# Mutating a minibinder against a bacterial kinase

The target is a bacterial kinase, or possibly one domain of it.

Target sequence: MEAVILVGIQATGKSTFYHHQFGRTHVRINLDMLKTRHREQQFLDTCLVTRQRFVVDNTNPTPAERQRYIQPAQQQGFSITGYYFESKLAAALIRNCDRTPDQRIPDKGIRGTASRLILPTYDEGFDQLFSVRLLPHQQFSVEDWQL

Starting binder sequence: SIEEAFRLIDAMGDPTFARLARRAVRDQRARRGEAALRRLIGLFREFKDDPDLRRQLFDLVRASQ

Modelled complex:
Amino acid sequence: MEAVILVGIQATGKSTFYHHQFGRTHVRINLDMLKTRHREQQFLDTCLVTRQRFVVDNTNPTPAERQRYIQPAQQQGFSITGYYFESKLAAALIRNCDRTPDQRIPDKGIRGTASRLILPTYDEGFDQLFSVRLLPHQQFSVEDWQL
Amino acid sequence: SIEEAFRLIDAMGDPTFARLARRAVRDQRARRGEAALRRLIGLFREFKDDPDLRRQLFDLVRASQ
């Protein structure tokens, strides 16, 4: 069973990547859609008990936030895969302006996430890590983690 | 109980969801027992009145196939 953790600031292609790569095989856990940590926890616990593959499609900027998912998933024997999305603030702010109104967020939210972002490391419990860059026409470059 | 799960499923009023969800409930109870059933009941109860969360419920039920 696989737990996939997406990492990166807003407007870096995480949700598009989920739909392209995992949308048919993995349950999406997304706090913006679930609204509360209580409902997020219920979805996570259900995936673990029912043995379902899942993707955490949140910004997940810090190790503590990532451990919310890594620790219980490892305890249930899930493999942990991480995808770090290239998080260049200026590019993300431009893409956010081009989002539909229901997806757009205030710039200060993106800036705040960027200021807290800590690159993922294998010491957090990832079995695999990848780097992702958003390319034109909703394509992605995916490379093995360089650190 | 499985009857409670089916009652919650029916209350959501979507025949396509109901077919998938009943199958998932039976399969998960058979494969993983009462703990899986209790998690599904709790999830259905929490989400039954929120149409925005229904897409998430669909994805979870479909992925269990």

All structures and outcomes here are computed predictions of the interface, with no experiment behind them.

## Helices 2 and 3 near target T46 and T50

Design 1 makes the mutation Q28S in binder helix 2 and ranks far lower than the starting sequence. The glutamine rests against target T50 and forms a hydrogen bond to its backbone. With serine, the binder cannot be placed reliably on the target, so there are no new contacts to inspect. Serine can also donate a hydrogen bond, but it is probably too short to span the same gap. The starting sequence remains the template, the design on which the next mutation is made.

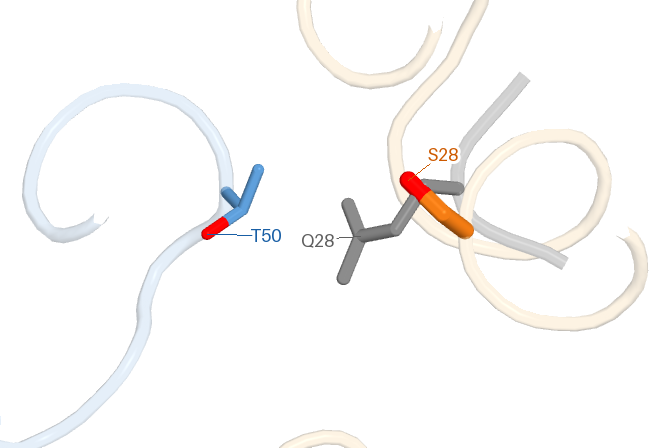
Binder Q28S beside target T50, with the old side chain in gray, the new one in orange and the target in blue. These views use one predicted model apiece and draw its polar contacts as dashes; the text follows the consensus of the predictions, so the two can differ.

Design 2, R39A in binder helix 3, gives a large predicted gain. The arginine lies across target D45, T46 and V49 and forms a salt bridge with D45, whereas alanine touches only T46. Elsewhere, binder S64 gains a hydrogen bond to target Q52, and binder L60 leaves target V27. The contacts alone do not explain the result. One possibility is that confining a long, flexible, charged side chain against threonine and valine costs more than the salt bridge returns. R39A joins the template.

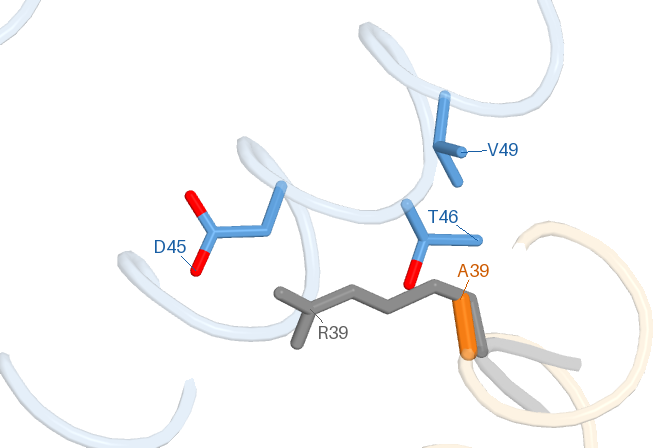
Binder R39A with target D45, T46 and V49.

## Helix 3 and the following loop near target L34 and K35

With F47L in binder helix 3, design 3 is expected to reduce affinity. The phenylalanine ring contacts target L34, R39 and F43, while leucine keeps R39 and F43 but no longer reaches L34. Both side chains are hydrophobic, which suggests that this patch also needs the reach and broad face of the ring. The template keeps F47.

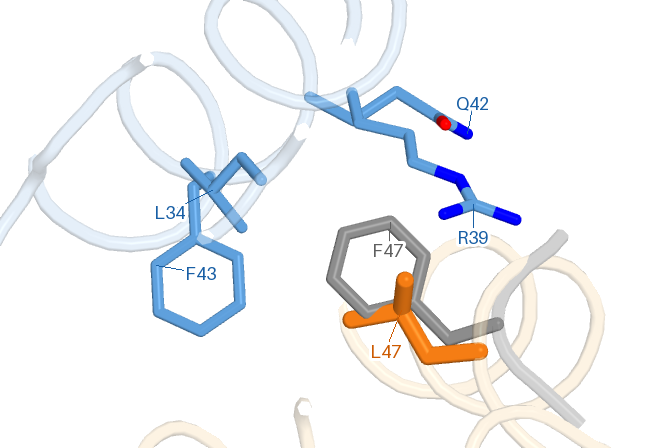
Binder F47L among target L34, R39, Q42 and F43.

Design 4 puts D50V in the binder loop after helix 3, and predicted affinity decreases. In this template the aspartate only grazes target K35. Valine makes no lasting contact with the target, and binder Q56 loses its packing against target L34. Even a loosely placed negative charge may be useful near target K35 and R39, or the branched valine may suit the loop's shape poorly. The mutation is dropped.

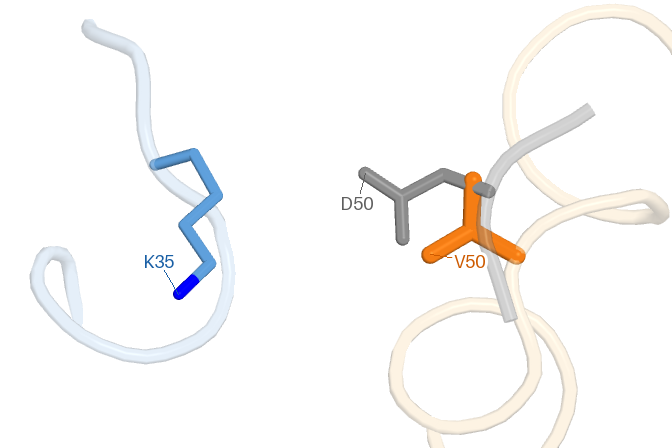
Binder D50V next to target K35.

## The surface from target D45 to Q52

Design 5 carries A24Y in binder helix 2 and ranks higher. Alanine has no persistent target contact, and the much larger tyrosine just brushes target T50 and Q52. Helix 4 changes its contacts too: binder L60 trades packing on target T46 for packing on Q52, and binder Q56 leaves target M33. Since the tyrosine touches so lightly, the benefit may come partly from a change in how the binder sits. The template is now R39A/A24Y.

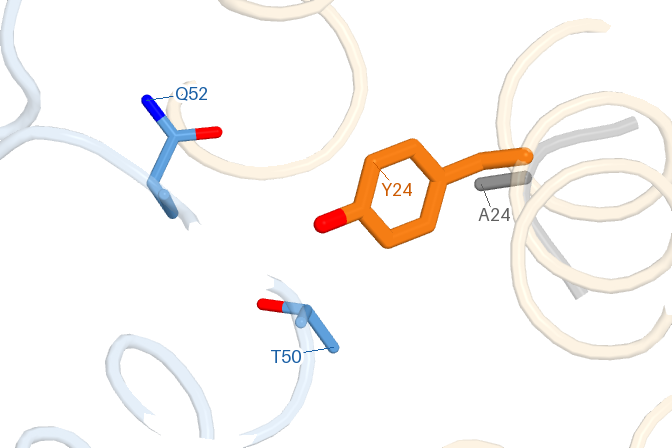
Binder A24Y with target T50 and Q52.

L40F in binder helix 3, design 6, brings a large predicted loss. Leucine and phenylalanine both contact target T46 and T50, so the visible differences lie elsewhere. Binder Q28 and Q56 lose their hydrogen bonds to the backbones of target T50 and R28, respectively, and binder L60 comes off target Q52, although Q56 regains target M33. The bulkier ring plausibly props the binder out of position. L40 stays.

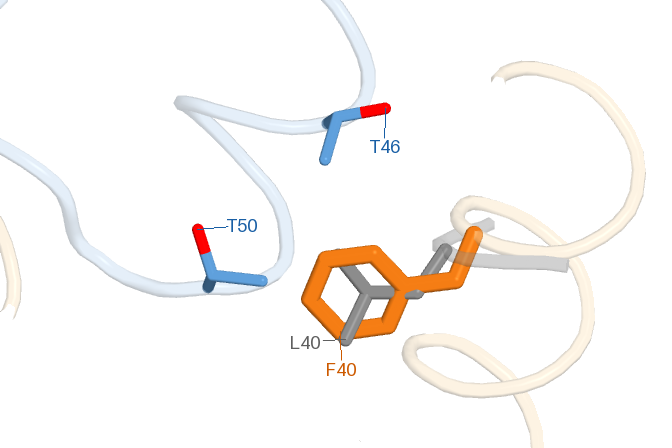
Binder L40F facing target T46 and T50.

Design 7 introduces A39L in the binder and ranks about level with the template. Alanine contacts target T46, while leucine reaches D45 and V49 instead. Binder Q28 loses its hydrogen bond to target T50, and binder D52 loses its packing and salt bridge with target K35, perhaps offsetting the new contacts. As leucine is tolerated, the earlier difficulty with arginine seems to involve its charge or length more than a strict need for a tiny residue. The template retains alanine.

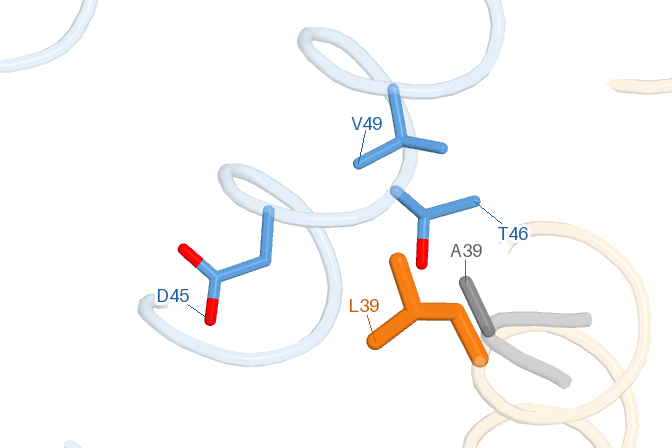
Binder A39L alongside target D45, T46 and V49.

In design 8, R32E in binder helix 2 leaves predicted affinity essentially unchanged. The arginine lies against target R51, putting like charges close together. Glutamate keeps that contact, removes the like-charge pairing and also touches target T50, but forms no salt bridge. Water may screen the charges here enough that reversing one matters little. The mutation is not carried forward.

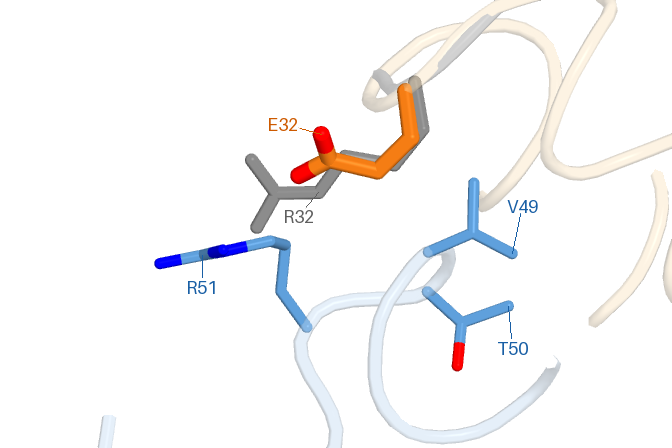
Binder R32E near target V49, T50 and R51.

Design 9, R32Q at the same binder position, is expected neither to help nor to hurt. Like glutamate, the neutral glutamine contacts target T50 as well as R51. Positive, negative and neutral side chains all rank alike, which suggests that charge at this position contributes little. R32 remains.

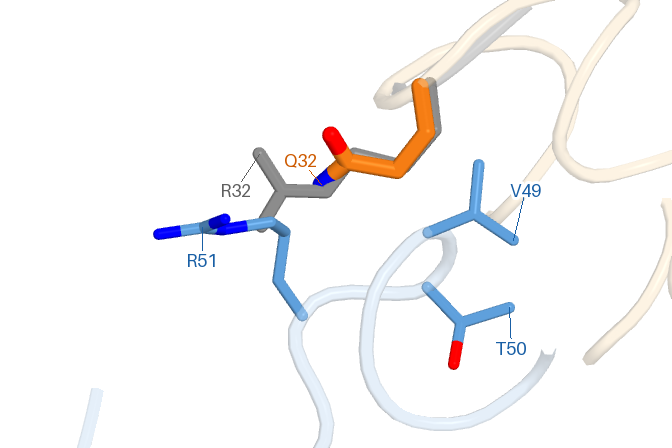
Binder R32Q with target V49, T50 and R51.

## The patch around target L34, R39 and F43

Design 10 repeats F47L, now on the binder carrying Y24, and ranks far lower. Of the ring's partners, target L34, R39 and F43, leucine retains only R39. Binder R32 gains packing and a backbone hydrogen bond at target T50, and binder D50 gains a salt bridge with target R39. However, binder Q28 loses its hydrogen bond, while binder D52 and Q56 stop packing against target K35 and L34, respectively. Losses on both templates support the idea that the ring anchors this hydrophobic patch, and F47 is kept.

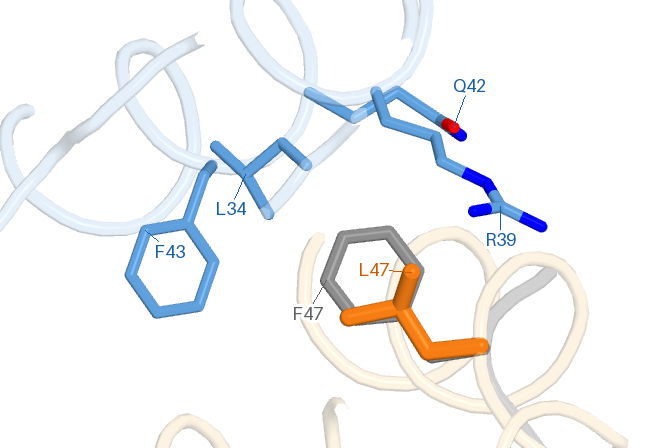
Binder F47L shown with target L34, R39, Q42 and F43.

For design 11, Q56E in binder helix 4, predicted affinity decreases sharply. Glutamate has nearly the shape of glutamine and still contacts target L34 and F43, but the hydrogen bond to the backbone of target R28 disappears. The likely reason is that an amide can donate a hydrogen bond to a backbone carbonyl and a carboxylate cannot. A charge beside hydrophobic residues may add to the cost. The template is unchanged.

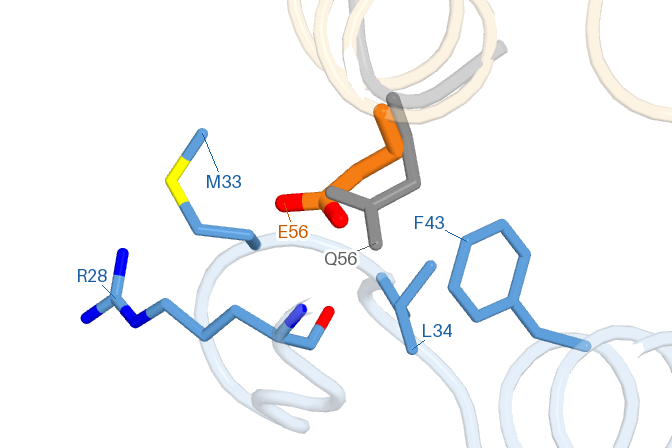
Binder Q56E among target R28, M33, L34 and F43.

Design 12 makes D50E in the binder loop, a change expected to hurt considerably. In the present template, aspartate forms a salt bridge with target K35. The longer glutamate instead lies against target R39 and pairs with its charge. Meanwhile binder D52 loses packing with target K35, binder Q56 leaves target L34, and binder Q28 loses its hydrogen bond. Negative charge alone appears insufficient, perhaps because side-chain length decides which partner the loop engages. Aspartate stays.

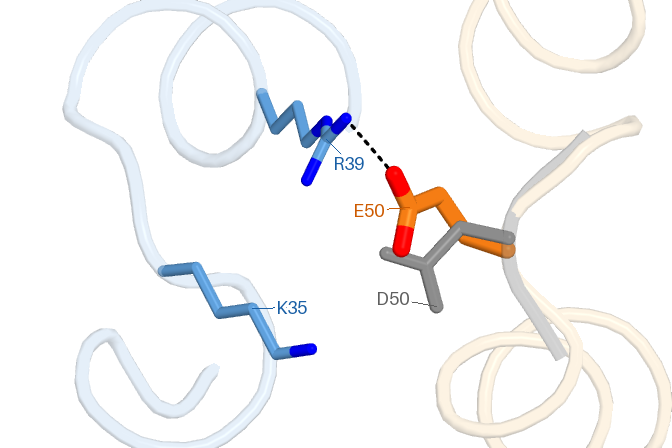
Binder D50E with target K35 and R39.

## Along helix 3 and its loop

Design 13, with L43F in the binder, ranks far below the template. Leucine sits centrally against target Q42, F43 and T46, and the new ring keeps F43 and T46 but loses Q42. Binder A39 shifts from target T46 to V49, while target K35 loses its salt bridge with binder D50 and its packing with binder D52. A hydrogen bond from binder Y24 to target Q52 and a contact from binder R32 to target T50 do not compensate. The ring probably disturbs the fit between the facing helices, and L43 is retained.

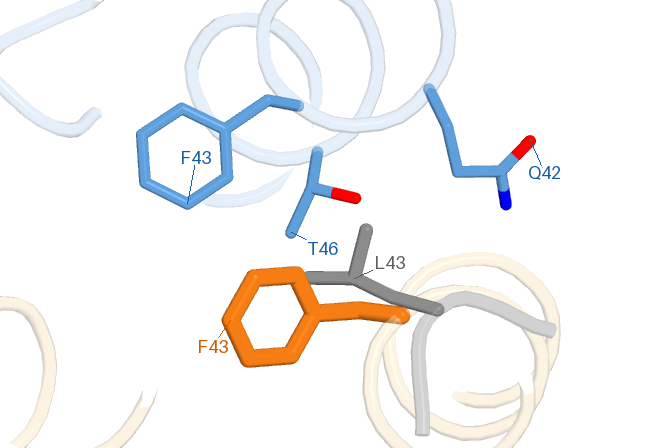
Binder L43F opposite target Q42, F43 and T46.

A36L in binder helix 3, design 14, is expected to reduce affinity greatly. Alanine makes only glancing contact with target V49 and T50, and the leucine variant yields no dependable model of the complex. Without new contacts the cause is uncertain, but the gap may have room for little more than a methyl group. The template keeps A36.

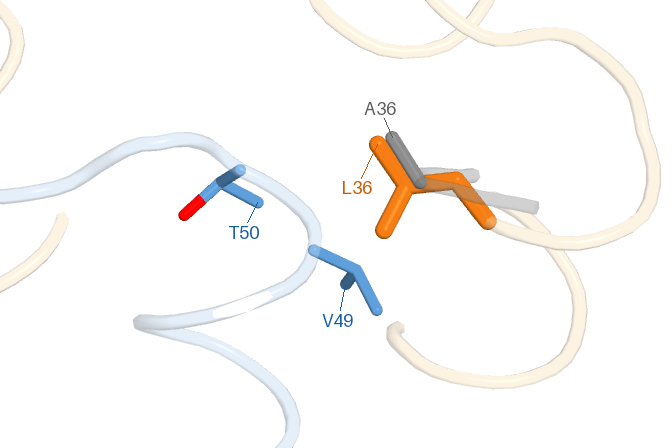
Binder A36L beside target V49 and T50.

Design 15 places D50L in the binder loop and shows a large predicted loss. Leucine gives up the salt bridge with target K35 and leans on target R39. Binder R32, E46 and Q56 pick up contacts with target T50, H38 and M33, respectively, but binder A39 and D52 lose packing with target T46 and K35, and the binder's Q28 hydrogen bond goes too. Valine, glutamate and leucine all rank below aspartate, suggesting that the loop needs a side chain both short and acidic. The mutation is discarded.

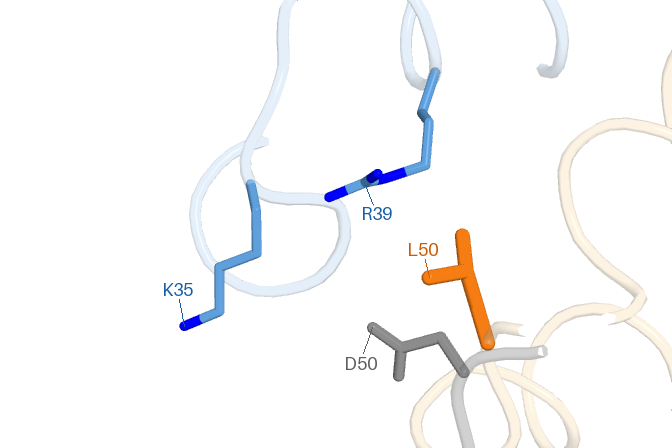
Binder D50L near target K35 and R39.

With L40N in binder helix 3, design 16 ranks lower. Leucine packs against target T46 and T50, which the polar asparagine scarcely touches. As with phenylalanine here, binder Q28 and Q56 lose their hydrogen bonds to the target backbone. Leucine seems to have the size and nonpolar surface to cover the threonines while keeping those glutamines in reach of their partners. L40 is kept.

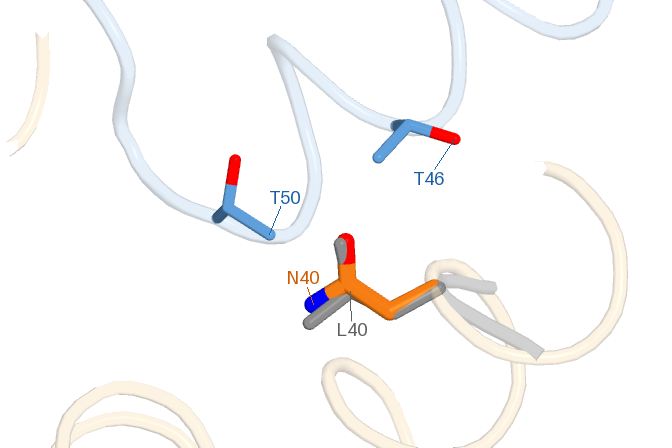
Binder L40N with target T46 and T50.

## The whole interface

The best design overall is design 5, which carries A24Y/R39A. It ranks far higher than the starting binder, and its interface is predicted with confidence.

Final binder sequence: SIEEAFRLIDAMGDPTFARLARRYVRDQRARRGEAALRALIGLFREFKDDPDLRRQLFDLVRASQ

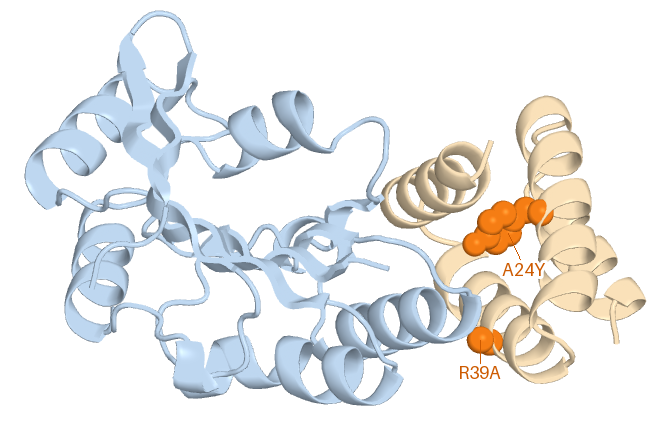
The final complex, with the target in pale blue, the binder in pale orange and the side chains changed by A24Y/R39A as orange spheres.

The predictions favor a closely fitted hydrophobic strip along binder helix 3: leucine at 40 against target T46 and T50, leucine at 43 against target Q42, F43 and T46, and phenylalanine at 47 against target L34, R39 and F43. Binder L53 and L60 extend this surface from helix 4, though neither is tested by mutation.

Around the strip, the models favor glutamines at binder 28 and 56, which hydrogen-bond to the target backbone at T50 and R28, and aspartate at binder 50, facing target K35. Binder E46 and D52, also untested, form salt bridges with target R39 and K35. Tyrosine is preferred to alanine at binder 24, alanine or leucine suits binder 39, and binder 32 accepts arginine, glutamate or glutamine about equally.

On the binder, the predictions argue against extra bulk at 36, 40 or 43, a polar residue at 40, smaller side chains at 28 or 47, a negative charge at 56, and a longer or hydrophobic residue at 50. They also disfavor arginine at binder 39, even though it offers a salt bridge to target D45.